Side-chain changes in a minibinder against an ArsR-type protein

The target was an HTH arsR-type domain-containing protein from Thermoplasmatales.

Target sequence: MVLKDLSSKVNVLFKEIDESLDTVRRHLSIVQTLLKDQPAGIIKISKLTGLAEHKIRYSLRILEKDGIIIPSKEGAMLSPDFIEDKNGIVEESSKIMQKCIELNDEIRKSFTGKK

Starting binder sequence: MNKYGLPPEELEAMKEDLERLKRIVANGDEEAAKRRFDWLMNVLYHDDREALEAFARIVAEYGDERLIRFFLKYFEDNPEERAHYERIIEEARR

The predicted pose of the binder on its target:
């Protein structure tokens, strides 16, 4: 009981980012599906990804709001502007990775006894 | 569960879908309204009968008469579907 409580406090520090990474993976899975098989609606995306339909709807709304996908009569499609700027996505991912590296360095200084 | 049988997050998302559609319809831009409704019907709710029926009930409760007429007009070439959603809307308004 007590050991579980201490572990839960450590896990709480990272729970939100862990959940956000799951969300990013879901968005990416949908984008990858569209790269291969667009246009696609919810039923086709669910079959190809194994994702629950309501989670796909959530992601599609965000992806459309951010201009990554556009509607069509036959389903969602990747925006041509998004496809043209594929390197921009890689650069943004690298910036996030750098923030994680810096955070890890701070954690290591705090909890491994380094001065 | 809410009275629509939806997770709370899905209910809020459908209310947001309705509000955006309602504003477009109120602006009188019929092409934009049809494009937005096609997105909802052909992408977000495609082949999900339960989601479509839940959205129709949300339209009945939170929509206005203009949006309800627009919703039913979408099915004008399919009388069976129009009658189905008209019944759902009438029942939800009682």
């Amino acid at each position: 009981m007590v050991l579980k409580d201490l572990s839960s406090k450590v896990n709480v520090l990272f729970k939100e980012i862990d959940e956000s990474l799951d969300t990013v993976r879901r968005h990416l899975s949908i984008v990858q599906t569209l790269l291969k098989d667009q246009p696609a609606g919810i039923i086709k995306i669910s079959k190809l990804t194994g994702l629950a339909e309501h989670k796909i709807r959530y992601s599609l709304r965000i992806l459309e709001k951010d201009g990554i996908i556009i509607p069509s009569k036959e389903g969602a499609m990747l925006s041509p502007d998004f496809i043209e700027d594929k390197n921009g996505i890689v650069e943004e991912s690298s910036k996030i990775m750098q923030k994680c590296i810096e955070l890890n360095d701070e954690i290591r200084k705090s909890f491994t006894g380094k001065k | 569960m809410n009275k629509y049988g939806l997770p709370p997050e899905e209910l809020e998302a459908m209310k947001e879908d309705l509000e955006r559609l309602k504003r477009i319809v109120a602006n009188g831009d019929e092409e934009a309204a049809k494009r937005r409704f096609d997105w909802l019907m052909n992408v977000l709710y495609h082949d999900d009968r339960e989601a479509l029926e839940a959205f129709a009930r949300i339209v009945a409760e939170y929509g206005d008469e203009r949006l309800i007429r627009f919703f039913l007009k979408y099915f004008e070439d399919n009388p069976e579907e129009r009658a189905h959603y008209e019944r759902i809307i009438e029942e939800a308004r009682r």

Every structure and every effect on binding described here was predicted by computation, and none was measured.

1. Mutating binder Glu10 to Gln and Tyr45 to Gln gave a candidate that underperformed the start in silico. Glu10, in helix 1, had formed salt bridges with target Arg57 and Arg61, while Tyr45, in helix 2, rested against that same Arg57. The candidate could not be placed reliably, perhaps because glutamine offered the arginines neither a negative charge nor an aromatic face. The start remained the working design.

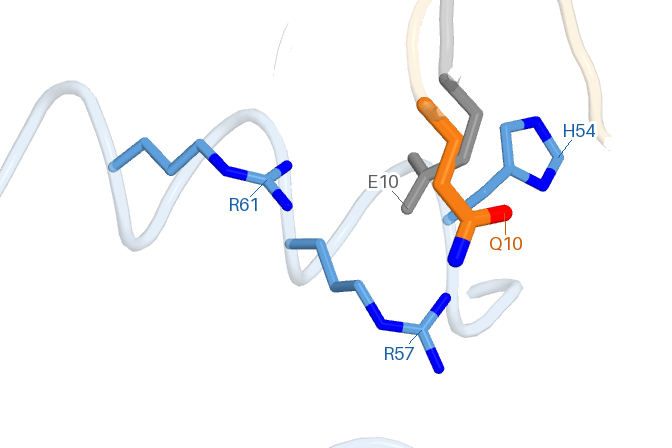
Binder Glu10 to Gln, overlaid on the earlier pose, with the old side chain gray, the new one orange and target His54, Arg57 and Arg61 blue. In every panel, a dashed line is a polar contact in that particular model; only those that persist from model to model count as bonds in the text.

2. With Ala13 to Leu and His46 to Phe, the binder outperformed the working design in silico by a wide margin. In helix 1, Ala13 had touched only target Arg61, whereas leucine also reached Tyr58. In the loop after helix 2, His46 had grazed target Ile43, whereas phenylalanine lay against Gly41, Glu74 and Gly75. Both substitutions plausibly buried more surface, and glycines leave backbone open to a flat ring, but their contributions were not separated. Both were carried forward.

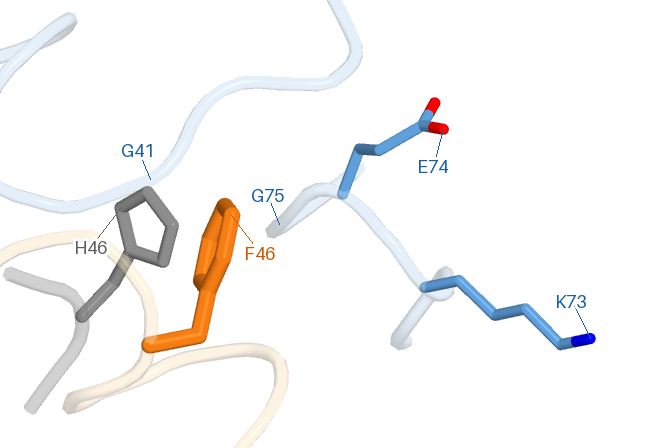
Binder His46 to Phe beside target Gly41, Lys73, Glu74 and Gly75.

3. The binder mutations Ala51 to Gly and Asn78 to Asp greatly underperformed in silico and were dropped. Position 51, in helix 3, only brushed target Arg57 before and after, and loop position 78 had no lasting target contact. Elsewhere, binder Val43, Tyr45 and Phe46 lost interactions with target Leu60, Arg61 and Gly41, respectively. Glycine may have loosened the helix and disturbed its neighbours.

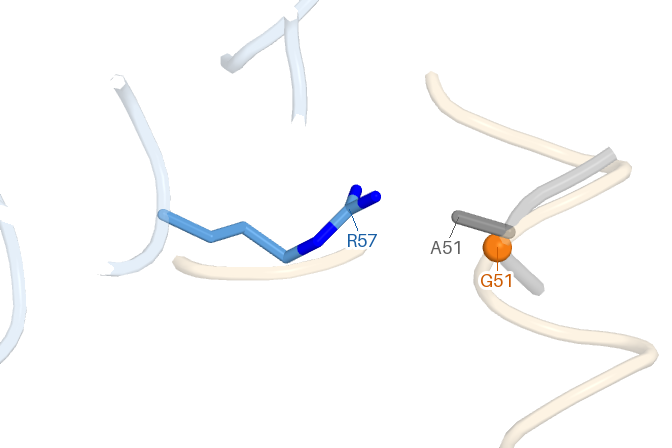
Binder Ala51 to Gly near target Arg57.

4. A candidate pairing binder Met14 to Pro with Phe46 to Met underperformed badly in silico. Proline gave up a faint contact with target Arg61 and probably distorted helix 1, where Glu10 lost its salt bridge to target Arg57. Met46 still touched target Glu74 but did not cover Gly75 as the ring had. New contacts from binder Trp39 and Val43 did not compensate, and the working design stood.

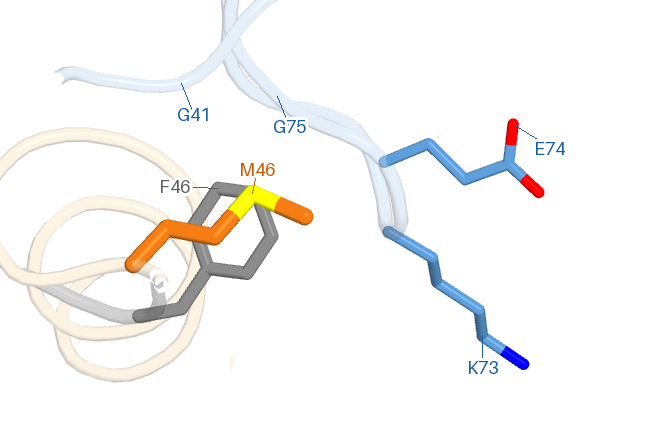
Binder Phe46 to Met with target Gly41, Lys73, Glu74 and Gly75.

5. Changing binder Glu10 to Ser and Leu44 to Phe led to severe underperformance in silico, and neither was kept. Glu10 had touched target His54 and paired with Arg57, while Leu44, in helix 2, sat among target Arg57, Leu60 and Arg61. No dependable complex emerged. Serine removed a complementary charge, and phenylalanine may have crowded the leucine's site.

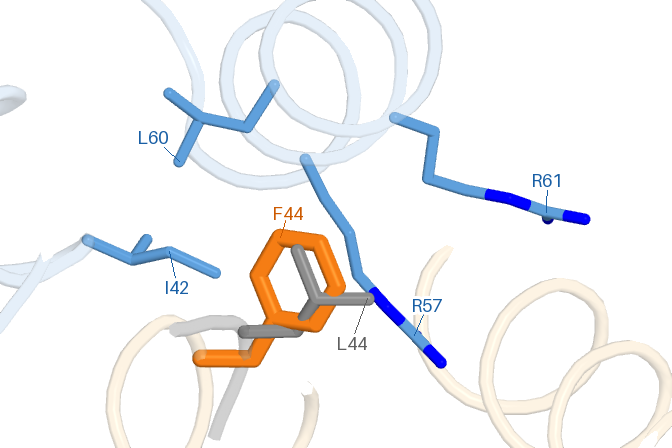
Binder Leu44 to Phe among target Ile42, Arg57, Leu60 and Arg61.

6. Carrying Pro7 to Lys and Asp47 to Arg, the binder far underperformed the working design in silico. Both positions lay in loops: Pro7 had leaned on target His54, and Asp47 had hydrogen-bonded to the backbone of target Ile42, Ile43 and Lys44. Those residues begin a helix, where exposed amide groups generally favor a negative charge, so arginine was probably a poor match. The candidate had no clear placement and was discarded.

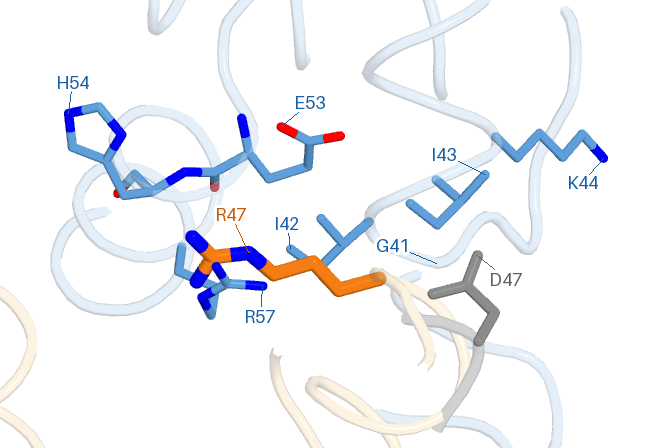
Binder Asp47 to Arg, overlaid on the earlier pose, near target Gly41, Ile42, Ile43 and Lys44.

7. Binder Glu9 to Asp, together with Asp47 to Glu, strongly underperformed in silico and was set aside. Glu9, in helix 1, had merely skimmed target His54, whereas Asp47 had engaged the backbone of target Ile42 through Lys44. Although both mutations preserved charge, the bound arrangement became uncertain. Glutamate's extra methylene may have pushed the carboxylate out of hydrogen-bonding position.

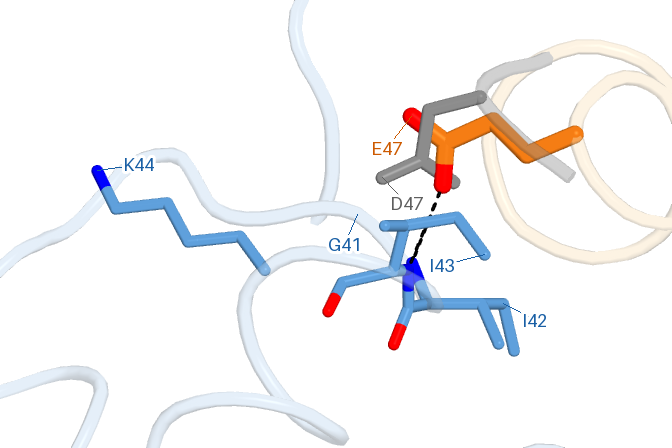
Binder Asp47 to Glu beside target Gly41, Ile42, Ile43 and Lys44.

8. The candidate with binder Trp39 to Gln and Asn78 to Asp outperformed the working design in silico. Trp39, in helix 2, had touched target Glu64 and Pro71; glutamine kept only Pro71, and position 78 still made no steady contact. Salt bridges formed from binder Glu10 to target Arg61 and from binder Arg20 to target Glu64, although binder Asn42 and Tyr45 lost hydrogen bonds. The smaller side chain may have let nearby charges pair up, but neither mutation was tested alone. Both joined Leu13 and Phe46 in the working design.

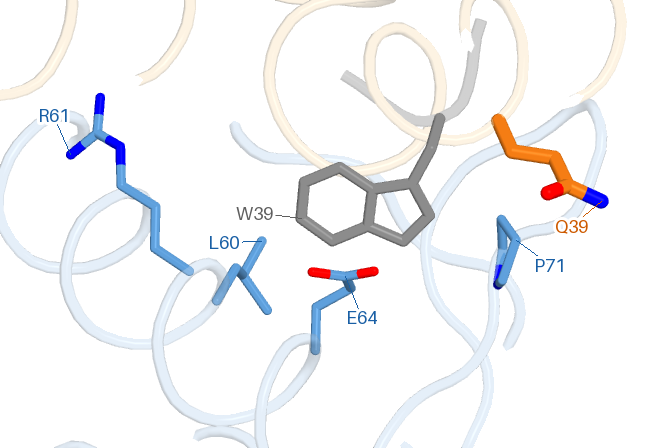
Binder Trp39 to Gln with target Leu60, Arg61, Glu64 and Pro71.

9. After Gln39 to Ile and Asp47 to Ser, the binder underperformed the new working design heavily in silico. Gln39 had rested on target Pro71 and Asp47 on target Gly41, Ile42 and Ile43, but their replacements could not be located with confidence. Short, neutral serine probably could not reproduce aspartate's backbone hydrogen bonds, and isoleucine's share was unclear. Neither was retained.

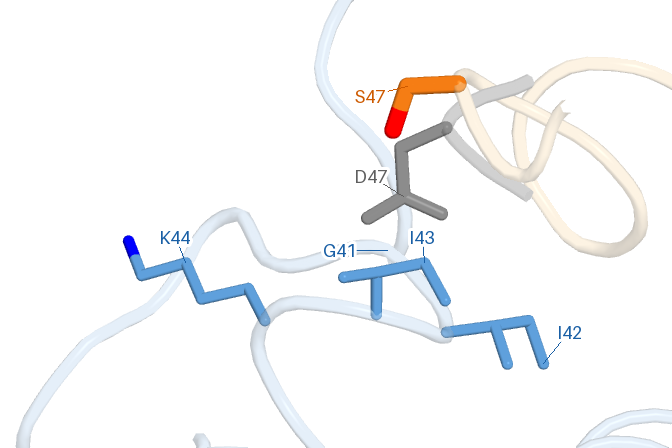
Binder Asp47 to Ser, overlaid on the earlier pose, with target Gly41, Ile42, Ile43 and Lys44.

10. Combining binder Glu10 to Pro with Phe46 to Tyr produced a candidate that greatly underperformed in silico and was dropped. Proline removed the acid that had paired with target Arg57 and Arg61, and may have strained helix 1. Tyrosine added a hydroxyl to the ring that had covered target Gly41, Glu74 and Gly75. With no trustworthy model of the complex, the hydroxyl's effect remained unknown.

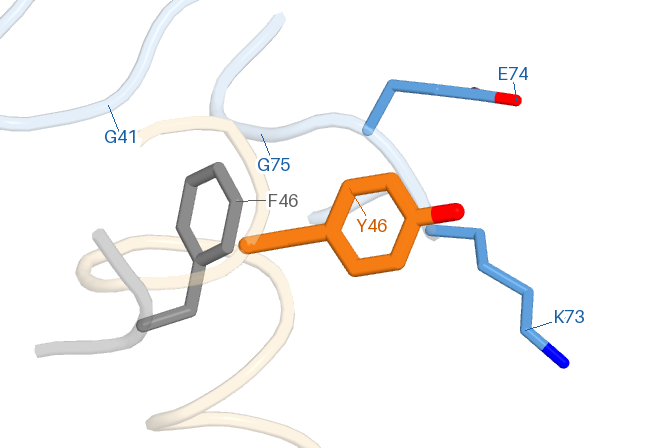
Binder Phe46 to Tyr near target Gly41, Lys73, Glu74 and Gly75.

11. In the binder's loop, Asp47 to Glu and Asp48 to Met underperformed in silico by a large margin. Glu47 only grazed target Ile43, without aspartate's backbone hydrogen bonds, again suggesting that length mattered. Met48 still touched target Ile42 and Ile43 and reached Glu53, but forfeited the salt bridge to Arg57. Neighbouring binder Phe46 also slipped off target Gly41 and Gly75. Both aspartates stayed.

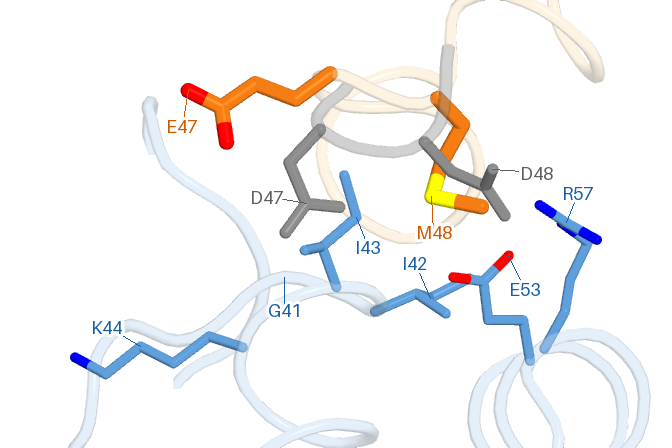
Binder Asp47 to Glu and Asp48 to Met with target Ile42, Ile43, Lys44, Glu53 and Arg57.

12. Mutating binder Arg20 to Asn and Val43 to Ala made the candidate underperform sharply in silico. Arg20, in helix 1, had paired with target Glu64 and lain against Lys65, while asparagine held neither. Val43, in helix 2, had spanned target Leu60 and Pro71, while alanine reached only Pro71. Both replacements seemed too short for their sites, and neither was adopted.

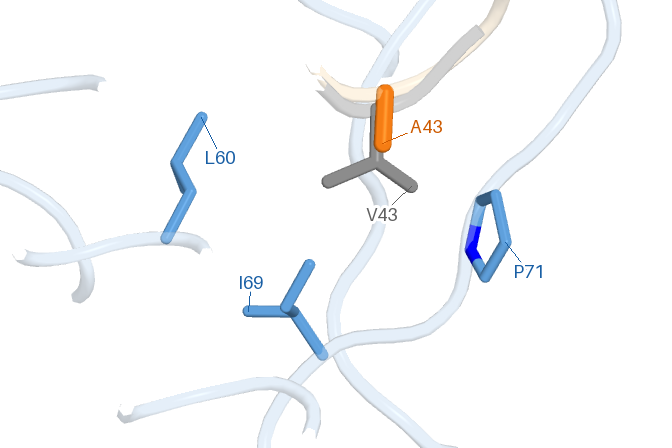
Binder Val43 to Ala beside target Leu60, Ile69 and Pro71.

13. A binder bearing Leu13 to His and Leu40 to Lys far underperformed in silico and was discarded. Leu13 had nestled against target Tyr58 and Arg61, and Leu40, in helix 2, had lightly touched target Glu64. The new contacts could not be established. Histidine may have been too polar for its patch, and lysine may have upset the binder's own packing.

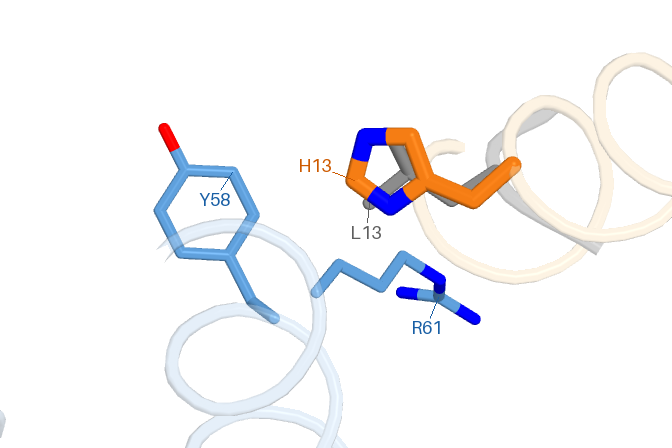
Binder Leu13 to His, overlaid on the earlier pose, near target Tyr58 and Arg61.

14. With binder Asp17 to Trp and Leu44 to Trp, the candidate underperformed severely in silico. Asp17, in helix 1, had formed a salt bridge with target Arg61, and Leu44 had fitted against target Arg57, Leu60 and Arg61. No convincing bound orientation was found, plausibly because a charge pair was gone and the bulky indoles kept the surfaces apart. The working design was unchanged.

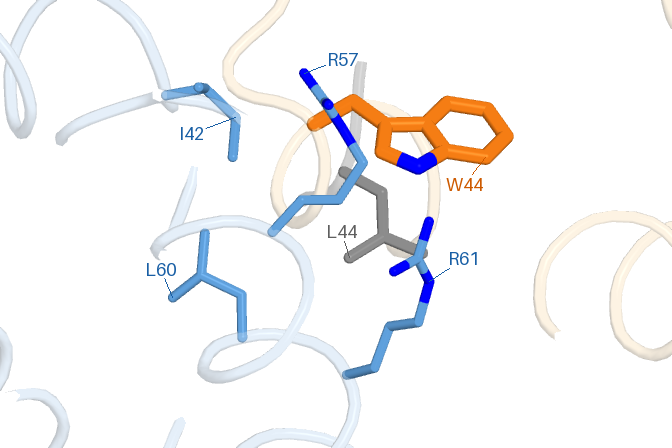
Binder Leu44 to Trp, overlaid on the earlier pose, among target Ile42, Arg57, Leu60 and Arg61.

15. The binder mutations Leu13 to Val and Tyr45 to Pro strongly underperformed in silico and were not kept. Leu13 had contacted target Tyr58 and Arg61, and Tyr45 had flanked target Arg57. The candidate's placement was doubtful. Both replacements have less reach and suit helices less well, so lost packing, a distorted backbone or both could have been responsible.

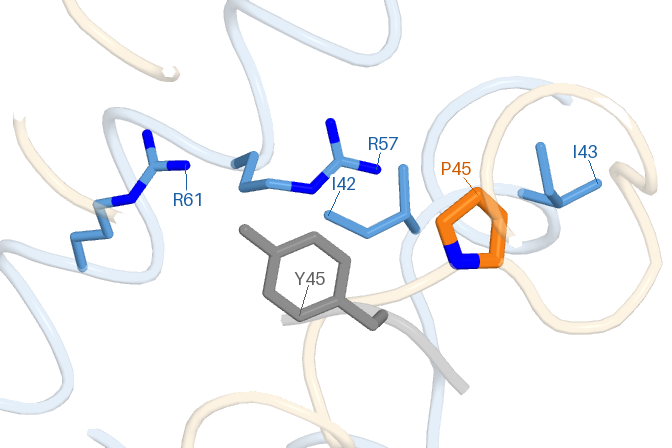
Binder Tyr45 to Pro, overlaid on the earlier pose, with target Ile42, Ile43, Arg57 and Arg61.

16. Changing binder Glu10 to Arg and Leu13 to Gly gave a candidate that underperformed badly in silico. Arginine reversed a charge that had complemented target Arg57 and Arg61, and glycine removed the side chain that had met target Tyr58. Repulsion and a more flexible helix 1 were plausible causes, though no reliable complex was available to show either. Both mutations were dropped.

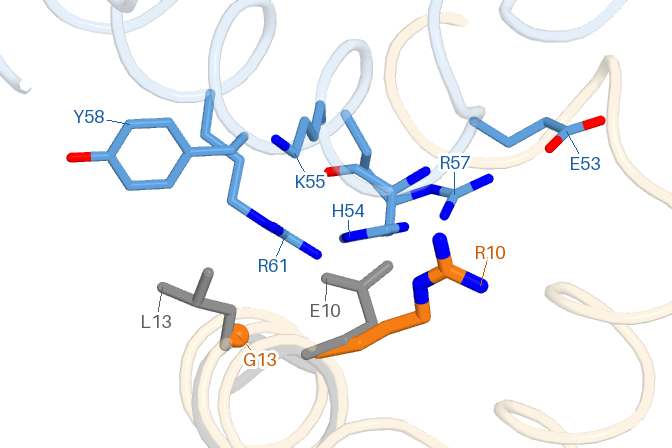
Binder Glu10 to Arg and Leu13 to Gly, overlaid on the earlier pose, near target His54, Arg57, Tyr58 and Arg61.

17. With Tyr45 to Glu and Phe46 to Glu, the binder greatly underperformed the working design in silico. Tyr45 had lain along target Arg57, and Phe46 against target Gly41, Glu74 and Gly75. Glutamates probably could not replace that aromatic surface, and Glu46 may have been repelled by target Glu74. The candidate lacked a well-defined position on the target and was set aside.

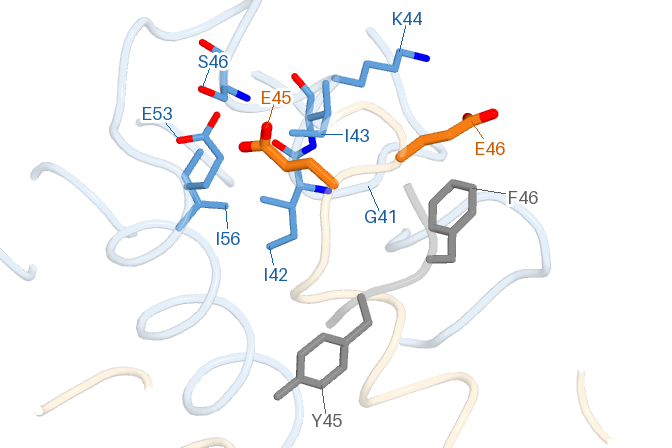
Binder Tyr45 to Glu and Phe46 to Glu, overlaid on the earlier pose, with target Gly41, Ile42, Ile43, Lys44 and Glu53.

18. Pairing binder Arg36 to Gln with Leu44 to Val brought heavy underperformance in silico, so neither was retained. Arg36, in helix 2, had formed a salt bridge with target Glu64 that neutral glutamine could not make. Valine may have underfilled the site among target Arg57, Leu60 and Arg61, although the complex was too uncertain to confirm this.

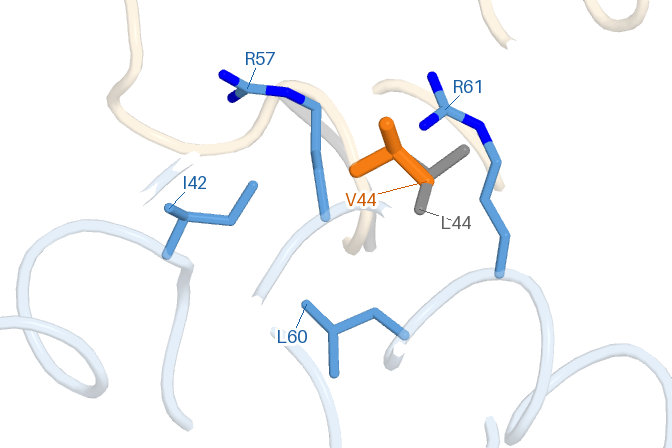
Binder Leu44 to Val among target Ile42, Arg57, Leu60 and Arg61.

19. The candidate carrying binder Met14 to Arg and Asp48 to His far underperformed in silico and was discarded. Met14 had sat just within reach of target Arg57 and Arg61, while Asp48 had paired with target Arg57 and touched Ile42 and Ile43. No credible bound arrangement emerged. Adding a positive charge and removing a negative one probably suited this basic patch poorly.

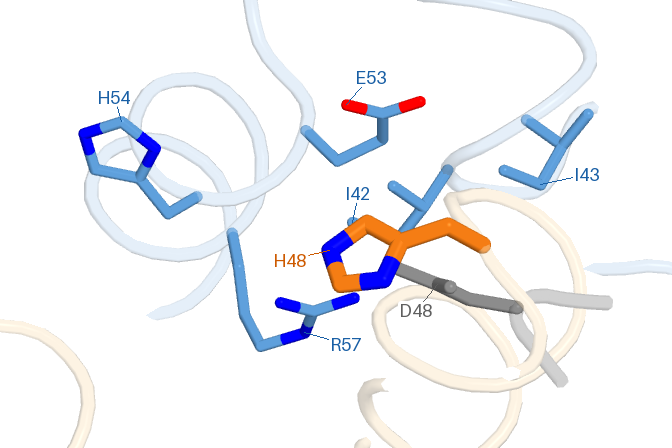
Binder Asp48 to His, overlaid on the earlier pose, near target Ile42, Ile43, Glu53, His54 and Arg57.

The best design overall came from candidate 8 and carried Ala13 to Leu, Trp39 to Gln, His46 to Phe and Asn78 to Asp. It far outperformed the start in silico, and its interface was predicted with confidence.

Final binder sequence: MNKYGLPPEELELMKEDLERLKRIVANGDEEAAKRRFDQLMNVLYFDDREALEAFARIVAEYGDERLIRFFLKYFEDDPEERAHYERIIEEARR

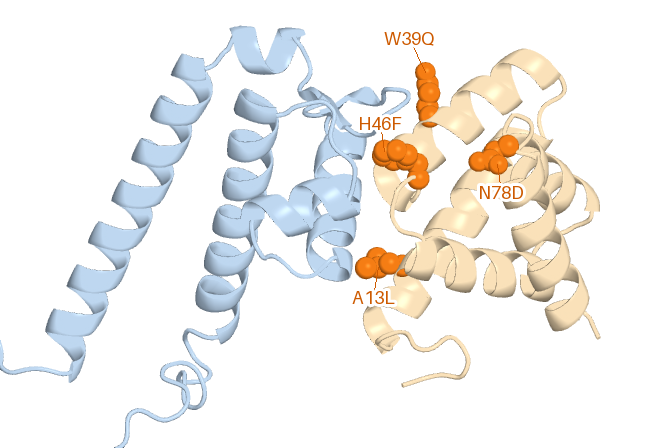
The final complex, with the target pale blue, the binder pale orange and side chains that differ from the start as orange spheres.

Against this target, the predictions favored acidic binder residues at positions 10, 17 and 48 around target Arg57 and Arg61, and binder arginines at 20 and 36 opposite target Glu64. Nonpolar packing came from binder Leu13 on target Tyr58, and binder Val43 and Leu44 around target Leu60. The favored designs also had aromatic rings at binder positions 45 and 46, facing target Arg57 and the Gly41 and Gly75 patch, respectively. Binder Asp47 appeared to supply the charge and length suited to the start of the target helix at Ile42. Polar binder Gln39 and Asn42 lined target Pro71 through Lys73.

The predictions disfavored candidates that replaced binder Asp47, even with glutamate, resized Leu44, made the surface facing the target's arginines more positive, or put proline or glycine into binder helices. Because mutations always came in pairs, each of these preferences remained an inference about the individual position.